# Designing a Minibinder for SKA Complex Subunit 1

Target, SKA complex subunit 1: MKGRLTYDQINAVVQEINKAVVGKYKIMYQPLKSMSVPARNLYHRFMEEENKDTRGVFFIVEADIKEFTQLKLDKRFHSILNILRHCQRLREVRSSKLIRYVIC

Starting minibinder, the first parent sequence: NLAYEILPRINAGGRMQQAKENGDPAAYEEAKRQQMRELNENMRKKVGEGLSRDTYEDFLSLAEQTGDKELAAIIRKILAQ

This is the structural model for those sequences.
Amino acid sequence: MKGRLTYDQINAVVQEINKAVVGKYKIMYQPLKSMSVPARNLYHRFMEEENKDTRGVFFIVEADIKEFTQLKLDKRFHSILNILRHCQRLREVRSSKLIRYVIC
Amino acid sequence: NLAYEILPRINAGGRMQQAKENGDPAAYEEAKRQQMRELNENMRKKVGEGLSRDTYEDFLSLAEQTGDKELAAIIRKILAQ
Repeated sequence: MKGRLTYDQINAVVQEINKAVVGKYKIMYQPLKSMSVPARNLYHRFMEEENKDTRGVFFIVEADIKEFTQLKLDKRFHSILNILRHCQRLREVRSSKLIRYVIC
Repeated sequence: NLAYEILPRINAGGRMQQAKENGDPAAYEEAKRQQMRELNENMRKKVGEGLSRDTYEDFLSLAEQTGDKELAAIIRKILAQ
């Protein structure tokens, strides 16, 4: 049973999601020749995750949240995502293999 | 800075990040208040859509925190049914 949801908790999650977006796209905008091996591996995953439905928009997946933040992906986290989705601050682009999150 | 280019054009959360990186606490607090207002406005638009009980409880908690008595009353009626 989750505790009572607060604006401070929502804002903290928003800040961490923004951190993940920035972390991902900083890697994607590096010159390829300057990438370390770990950065290059992430870059290849990011490119594999591109599809027609997210063309031209910034998006992240759950793996990016795990990579770039210390967030626990627990029941409270998913409640916050649910609030953000209903409030049009986050859009879910679902496929059979992957959920992509577009920050609005 | 890349954060400037990515996030401030999208939402109040991006404005919060920009203000934080600029070392501007007044702009940060304003962006935080703006995000809270926008979330409340969107919750009001969605409140009549037959959401889950857990979602309504979350909406109620947030409406009470901002003192939005009208939204809170609407949600309490829904939860009492």

None of the effects on binding described here were measured; structures and outcomes alike are plausible estimates computed by a structure prediction model.

## 1. N11S + Q65F

The binder's Asn11, in a loop, only grazed the target's Arg89, Ile103 and Cys104. Gln65, in helix 4, did more: its side chain hydrogen-bonded to the backbone of the target's Leu5 and Tyr7 and lay against Thr6.

The variant was expected to be a much weaker binder, so the parent sequence stayed. The model found no placement it could trust, leaving no new contacts to read. Phenylalanine cannot make glutamine's side-chain hydrogen bonds, which may have contributed.

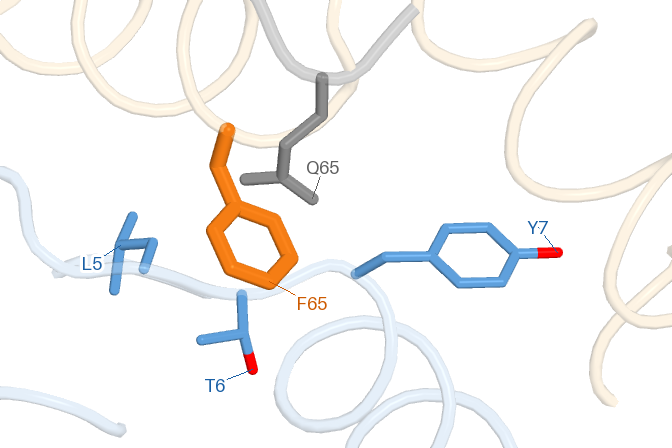
Close-up of Q65F, with the old side chain gray, the new one orange, and target residues Leu5, Thr6 and Tyr7 blue. The close-ups each come from a single predicted structure, whose polar contacts are dashed; a bond that most other predictions lack is treated as absent in the text.

## 2. L39G + K46S + L51F

Leu39 and Lys46 sat in the binder's helix 3, Leu39 against the target's Tyr7 and Cys87, Lys46 against His86. Leu51, in a loop, made only slight contact with His86.

This variant came out far behind in the prediction and was dropped. Phe51 now rested on His86, but Gly39 and Ser46 kept only traces of the old contacts, and binder Glu38 lost its salt bridge with Arg89. The likeliest reason is lost side-chain bulk, above all where glycine replaced leucine.

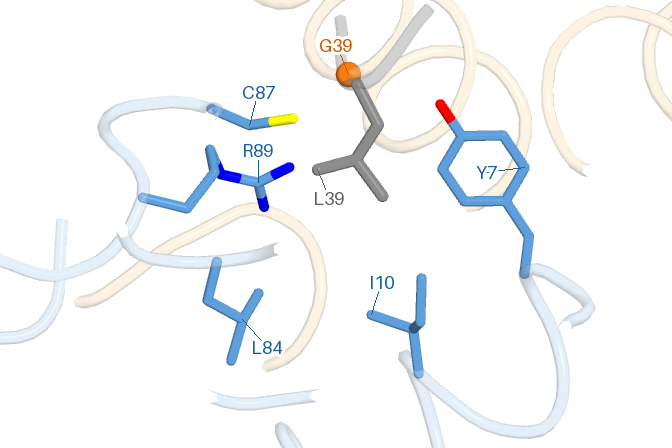
Close-up of L39G with target residues Tyr7, Ile10, Leu84, Cys87 and Arg89.

## 3. Q35S + L39V + E64D

Binder Gln35, in helix 3, hydrogen-bonded to the target's Asn11. Leu39 again covered Tyr7 and Cys87, and Glu64, in helix 4, formed a salt bridge with Arg4.

Predicted binding was much weaker, and the parent sequence was kept. Ser35 hydrogen-bonded to Arg89 instead, Val39 held Tyr7 but not Cys87, and Asp64 reached nothing steadily. Glu38 again lost its salt bridge with Arg89. Shorter side chains at all three positions plausibly explain the thinner contact, though their effects cannot be separated.

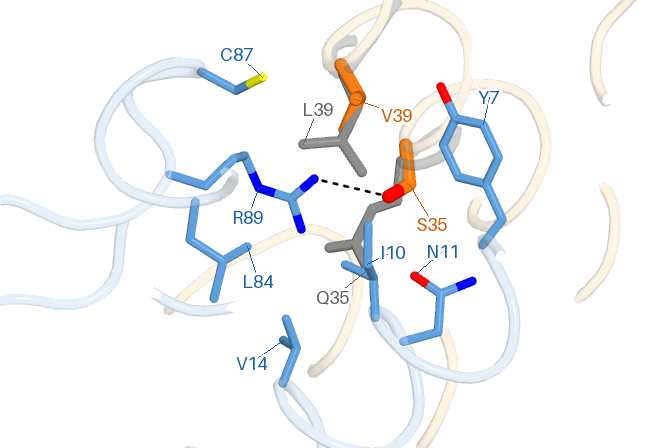
Close-up of L39V and Q35S with target residues Tyr7, Ile10, Asn11, Val14, Leu84, Cys87 and Arg89.

## 4. N11D + N42D + E64R

Loop residue Asn11 still made only light contact with the target. Asn42, in helix 3, packed on Cys87 and hydrogen-bonded to its backbone, while Glu64 held its salt bridge with the target's Arg4.

The variant came out ahead in the prediction, and all three mutations passed into the parent sequence. Asp11 contacted the target's Val14 and hydrogen-bonded to Asn18; Asp42 kept Cys87 and gained a salt bridge with Arg89. Arg64 had no steady contact, as might be expected of a positive charge near Arg4. The new acidic contacts may have outweighed that loss.

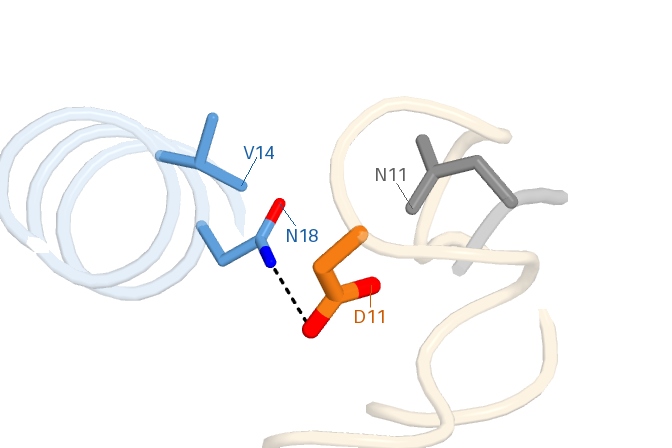
Close-up of N11D with target residues Val14 and Asn18, the old binder laid onto the new pose.

## 5. L7Q + R9F + N40G

In the binder's helix 1, Leu7 packed on the target's Asn18, and Arg9 lay near Arg89, a like charge. Asn40, in helix 3, just reached Tyr7.

This was expected to be a weaker binder, and the parent sequence stood. Phe9 gained contacts with the target's Ile17, Asn18, Arg89 and Ile103, yet Gln7 merely brushed Phe58, and Gly40 changed little. Exchanging apolar leucine for polar glutamine may have cost more than Phe9 returned.

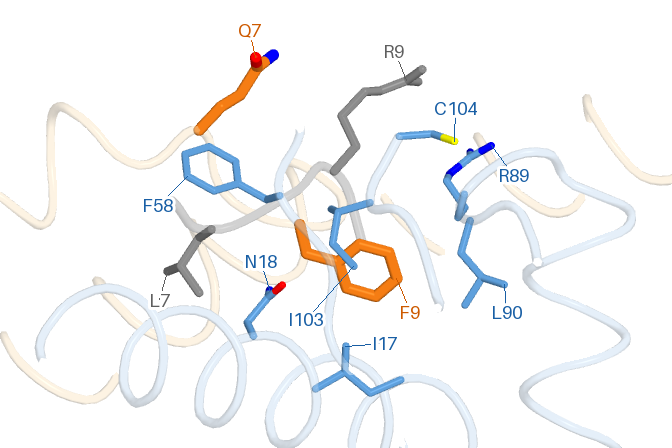
Close-up of R9F and L7Q with target residues Ile17, Asn18, Phe58, Arg89, Leu90, Ile103 and Cys104, the old binder laid onto the new pose.

## 6. M36F + Q65Y

Met36, in the binder's helix 3, packed on the target's Tyr7. Gln65 touched Thr6 and Tyr7 and kept its hydrogen bonds to the backbone of Leu5 and Tyr7.

Predicted binding was far weaker, and neither mutation was kept. With no trustworthy placement, the new contacts are unknown. One possibility is that the aromatic rings were too bulky for these positions, but the pair cannot be untangled.

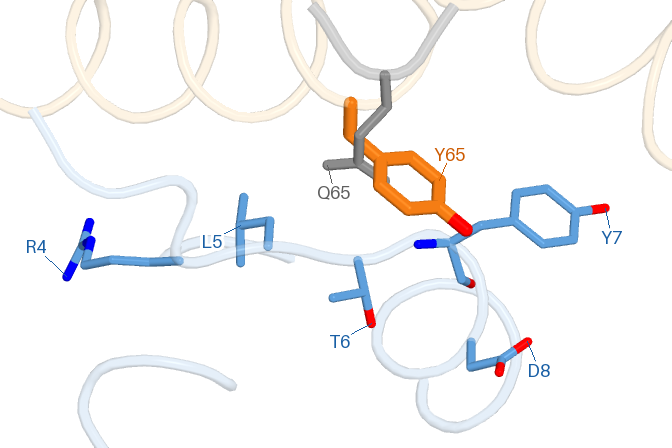
Close-up of Q65Y with target residues Arg4, Leu5, Thr6, Tyr7 and Asp8.

## 7. A3I + D11H + Q35Y + L62V

Ala3, in helix 1, lay against the target's Val22; Asp11 contacted Val14 and Asn18; Gln35 had only light contacts. Leu62, in helix 4, covered Leu5, Thr6, Tyr7, Ile10 and Ile83.

The variant fell far behind in the prediction and was set aside. Ile3 added Tyr25 and Tyr29, His11 kept Asn18 and met Ile103, and Tyr35 packed on Val14, Leu84 and Arg89. Val62, however, barely reached Ile10 and Ile83, and Glu38's salt bridge with Arg89 disappeared. The smaller valine probably left part of the apolar patch uncovered.

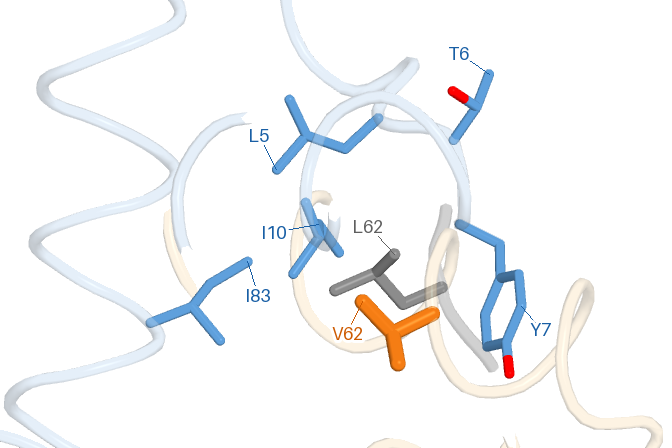
Close-up of L62V with target residues Leu5, Thr6, Tyr7, Ile10 and Ile83.

## 8. I6T + Y28F

Ile6, in helix 1, packed on the target's Val21, Tyr25 and Phe58. Tyr28, in helix 3, only skimmed Gln15.

This variant was expected to be a stronger binder, and both mutations joined the parent sequence. Thr6 made no steady contact, but binder Leu7 now packed on Tyr25 and Phe58, Tyr4 on Val22, and Phe28 on Gln15. The neighbors' gains may have made up for the lost isoleucine; which mutation mattered more is unresolved.

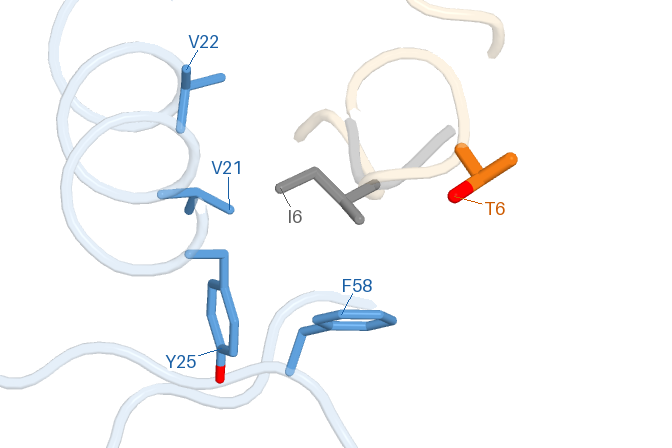
Close-up of I6T with target residues Val21, Val22, Tyr25 and Phe58.

## 9. Y4F + M16I + Q65E

Tyr4, in helix 1, packed on the target's Val22. Met16, in helix 2, touched Asn11, Val14 and Gln15, and Gln65 held its hydrogen bonds to the backbone of Leu5 and Tyr7.

Predicted binding was weaker, leaving the parent sequence unchanged. Phe4 moved to Lys26, Ile16 lost Val14, and Glu65 kept the backbone hydrogen bond at Tyr7 but not at Leu5. That lost bond is one plausible cause among the three changes.

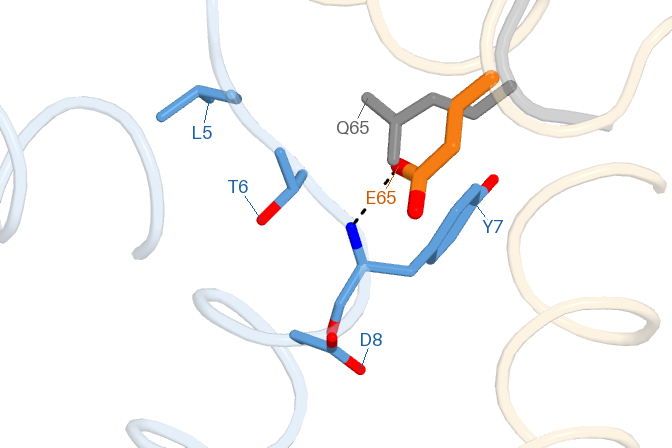
Close-up of Q65E with target residues Leu5, Thr6, Tyr7 and Asp8.

## 10. L2D + Q17Y + D42N

Leu2, in helix 1, packed on the target's Tyr29 and Phe58. Gln17, in helix 2, had no steady contact, while Asp42 packed on Cys87 and paired with Arg89.

The prediction was essentially level, and the parent sequence was retained. Asp2 lost its contacts, as suits a charged residue facing an apolar surface. Tyr17 packed on Asn18, Lys19 and Val22, with a hydrogen bond from its backbone to Gln15. Asn42 exchanged the salt bridge for a hydrogen bond to Cys87's backbone. Gains and losses may have offset each other.

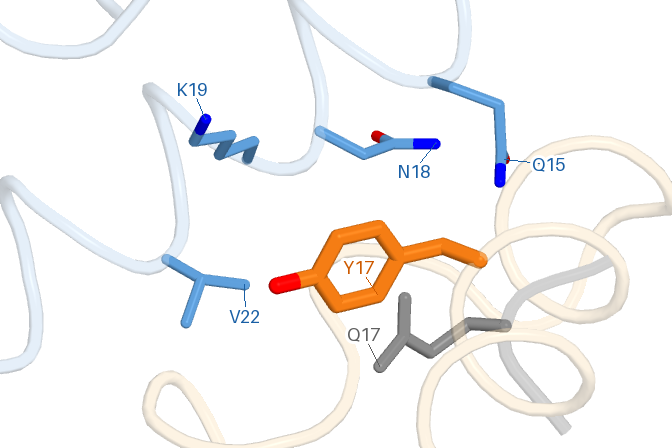
Close-up of Q17Y with target residues Gln15, Asn18, Lys19 and Val22.

## 11. D11N + Q17Y + D42N + M43I

Asp11 contacted the target's Val14 and Asn18, Gln17 touched nothing steadily, and Asp42 held Cys87 and Arg89. Met43, in helix 3, only grazed Tyr7 and Cys87.

This variant came out ahead in the prediction, and all four mutations entered the parent sequence. Asn11 packed on Arg89 and hydrogen-bonded to the backbone of Cys104. Tyr17 packed on Gln15, Asn18, Lys19 and Val22; Asn42 regained its hydrogen bond to Cys87's backbone; Ile43 changed little. Tyr17's broad aromatic surface probably helped, but the credit is shared.

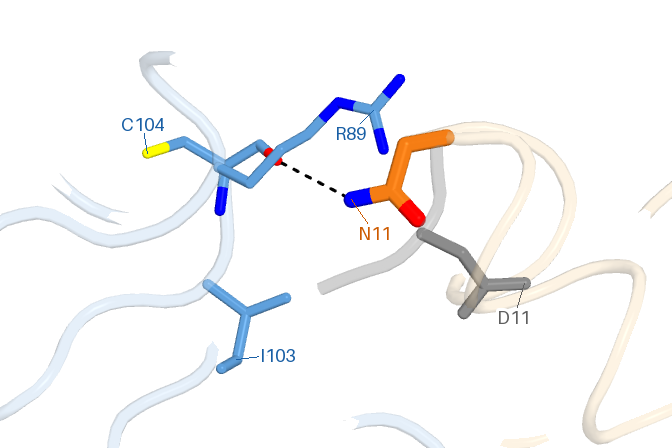
Close-up of D11N with target residues Arg89, Ile103 and Cys104, the old binder laid onto the new pose.

## 12. E38Q + I43V + D54Q + S61A

Glu38, in helix 3, formed a salt bridge with the target's Arg89, and Ile43 lay at the edge of Tyr7 and Cys87. In helix 4, Asp54 was free of steady contact, while Ser61 packed on Arg4 and hydrogen-bonded to the backbone of Gly3 and Leu5.

The variant was expected to be a weaker binder, so the parent sequence held. Gln38 kept only a hydrogen bond to Arg89, and Ala61 packed on Gly3 and Arg4 without hydrogen bonds. Val43 and Gln54 made only faint contacts. Losing a charge pair and polar contacts together is a reasonable explanation.

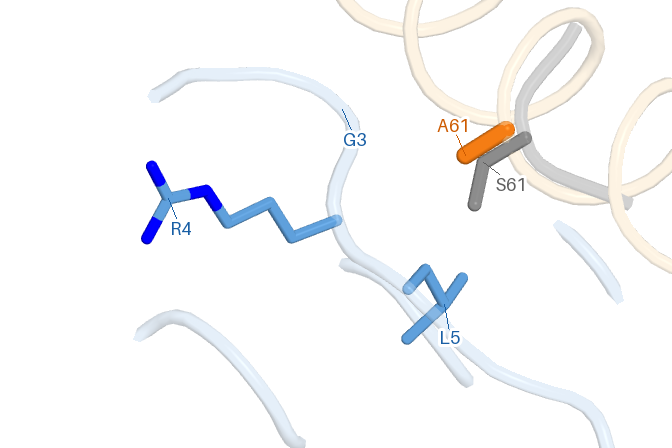
Close-up of S61A with target residues Gly3, Arg4 and Leu5.

## 13. I10F + M36F + D58F

Ile10, at the end of helix 1, packed on the target's Phe58 and Cys104. Met36 covered Tyr7, and Asp58, in helix 4, lay against Leu5 and Ile83.

Predicted binding was far weaker, and the parent sequence stayed. No reliable placement emerged, so the contacts cannot explain the result. Three added aromatic rings may simply have been too bulky.

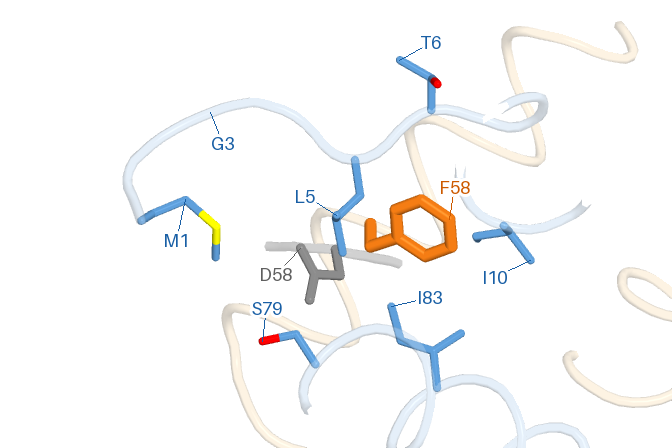
Close-up of D58F with target residues Met1, Gly3, Leu5, Thr6, Ile10, Ser79 and Ile83.

## 14. M16I + Y17E

Both residues sat in helix 2. Met16 packed on the target's Asn11, and Tyr17 spread over Gln15, Asn18, Lys19 and Val22.

The variant came out behind in the prediction and was not adopted. Ile16 only brushed Asn11 and Gln15, and Glu17 had no steady contact. Replacing the aromatic ring with a smaller, charged side chain is the likelier cause, though Ile16 may have contributed.

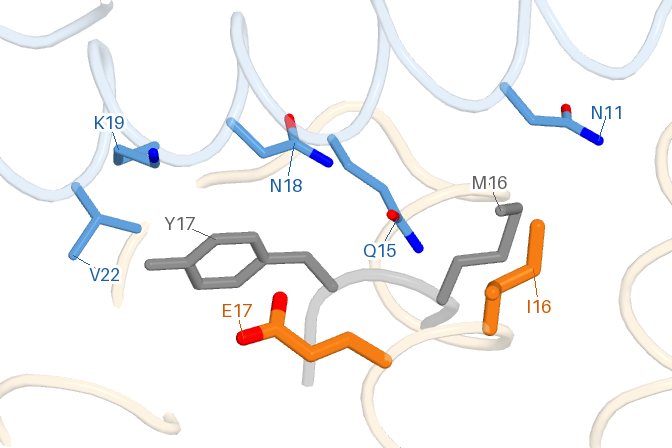
Close-up of Y17E and M16I with target residues Asn11, Gln15, Asn18, Lys19 and Val22.

## 15. I10G + G14A + S61N

Ile10 packed on the target's Phe58 and Cys104, Gly14, in helix 2, just met Asn18, and Ser61 hydrogen-bonded to the backbone of Gly3 and Leu5.

Predicted binding was practically unchanged, and the parent sequence was kept. Gly10 lost its contacts, Ala14 altered little, and Asn61 packed on Arg4 without the hydrogen bonds. Elsewhere, binder Leu2 gained Val22 and Lys26, and Thr6 gained Tyr25, which may have balanced the losses.

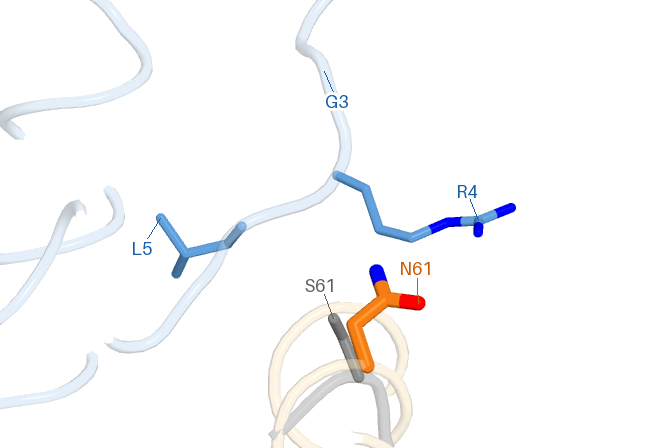
Close-up of S61N with target residues Gly3, Arg4 and Leu5.

## 16. A3S + Q35S + E38Y

Ala3 packed on the target's Val22 and Phe58, Gln35 hydrogen-bonded to Asn11 and Arg89, and Glu38 kept its salt bridge with Arg89.

This was expected to be a much weaker binder, and the parent sequence remained. Ser35 preserved both hydrogen bonds, but Ser3 barely touched Tyr29 and Phe58, and Tyr38 packed on Arg89 without a charge to pair with it. That missing negative charge is a plausible contributor.

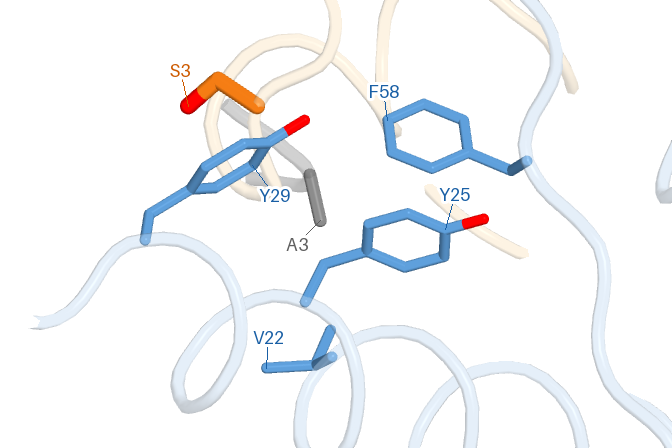
Close-up of A3S with target residues Val22, Tyr25, Tyr29 and Phe58.

## The final design

The variant from the eleventh trial remained the overall best, and its predicted binding was far stronger than the starting design's. It differed from the start by I6T + Q17Y + Y28F + M43I + E64R; positions 11 and 42 had returned to asparagine.

Final minibinder: NLAYETLPRINAGGRMYQAKENGDPAAFEEAKRQQMRELNENIRKKVGEGLSRDTYEDFLSLARQTGDKELAAIIRKILAQ

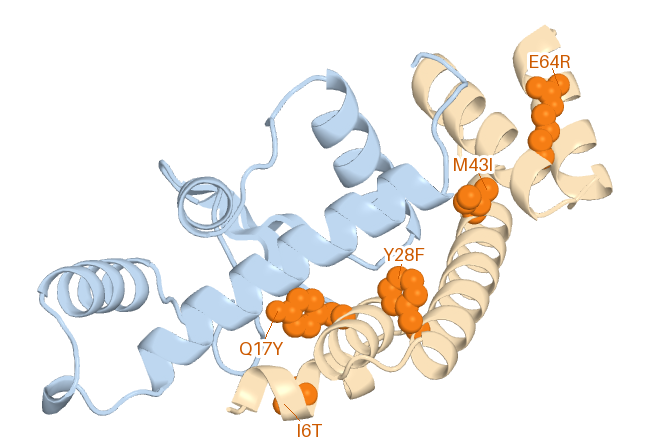
The whole final complex, target pale blue and binder pale orange, with side chains that differ from the start as orange spheres.

## What this target wants from a binder

The predictions favor apolar side chains of the right size around the target's Tyr7: Leu39, Leu62 and Met36 in the binder. Smaller replacements at 39 and 62, and phenylalanine at 36, all appeared in variants that fell far behind, though never alone. Gln65 suits the nearby backbone of Leu5 and Tyr7; phenylalanine, tyrosine and glutamate there all accompanied weaker predictions.

Near the target's Arg89, a negative charge at binder position 38 looks valuable, while position 42 accepted either asparagine or aspartate. At position 17, an aromatic residue is favored over Asn18, Lys19 and Val22, and glutamate is best avoided. Position 11 did best with asparagine or aspartate.

Not every contact proved essential. Thr6 and Arg64 arrived in improved variants despite losing contacts, and Gly10 was tolerated where Phe10 accompanied a large loss. Because mutations were always combined, these lessons are leads to test one at a time.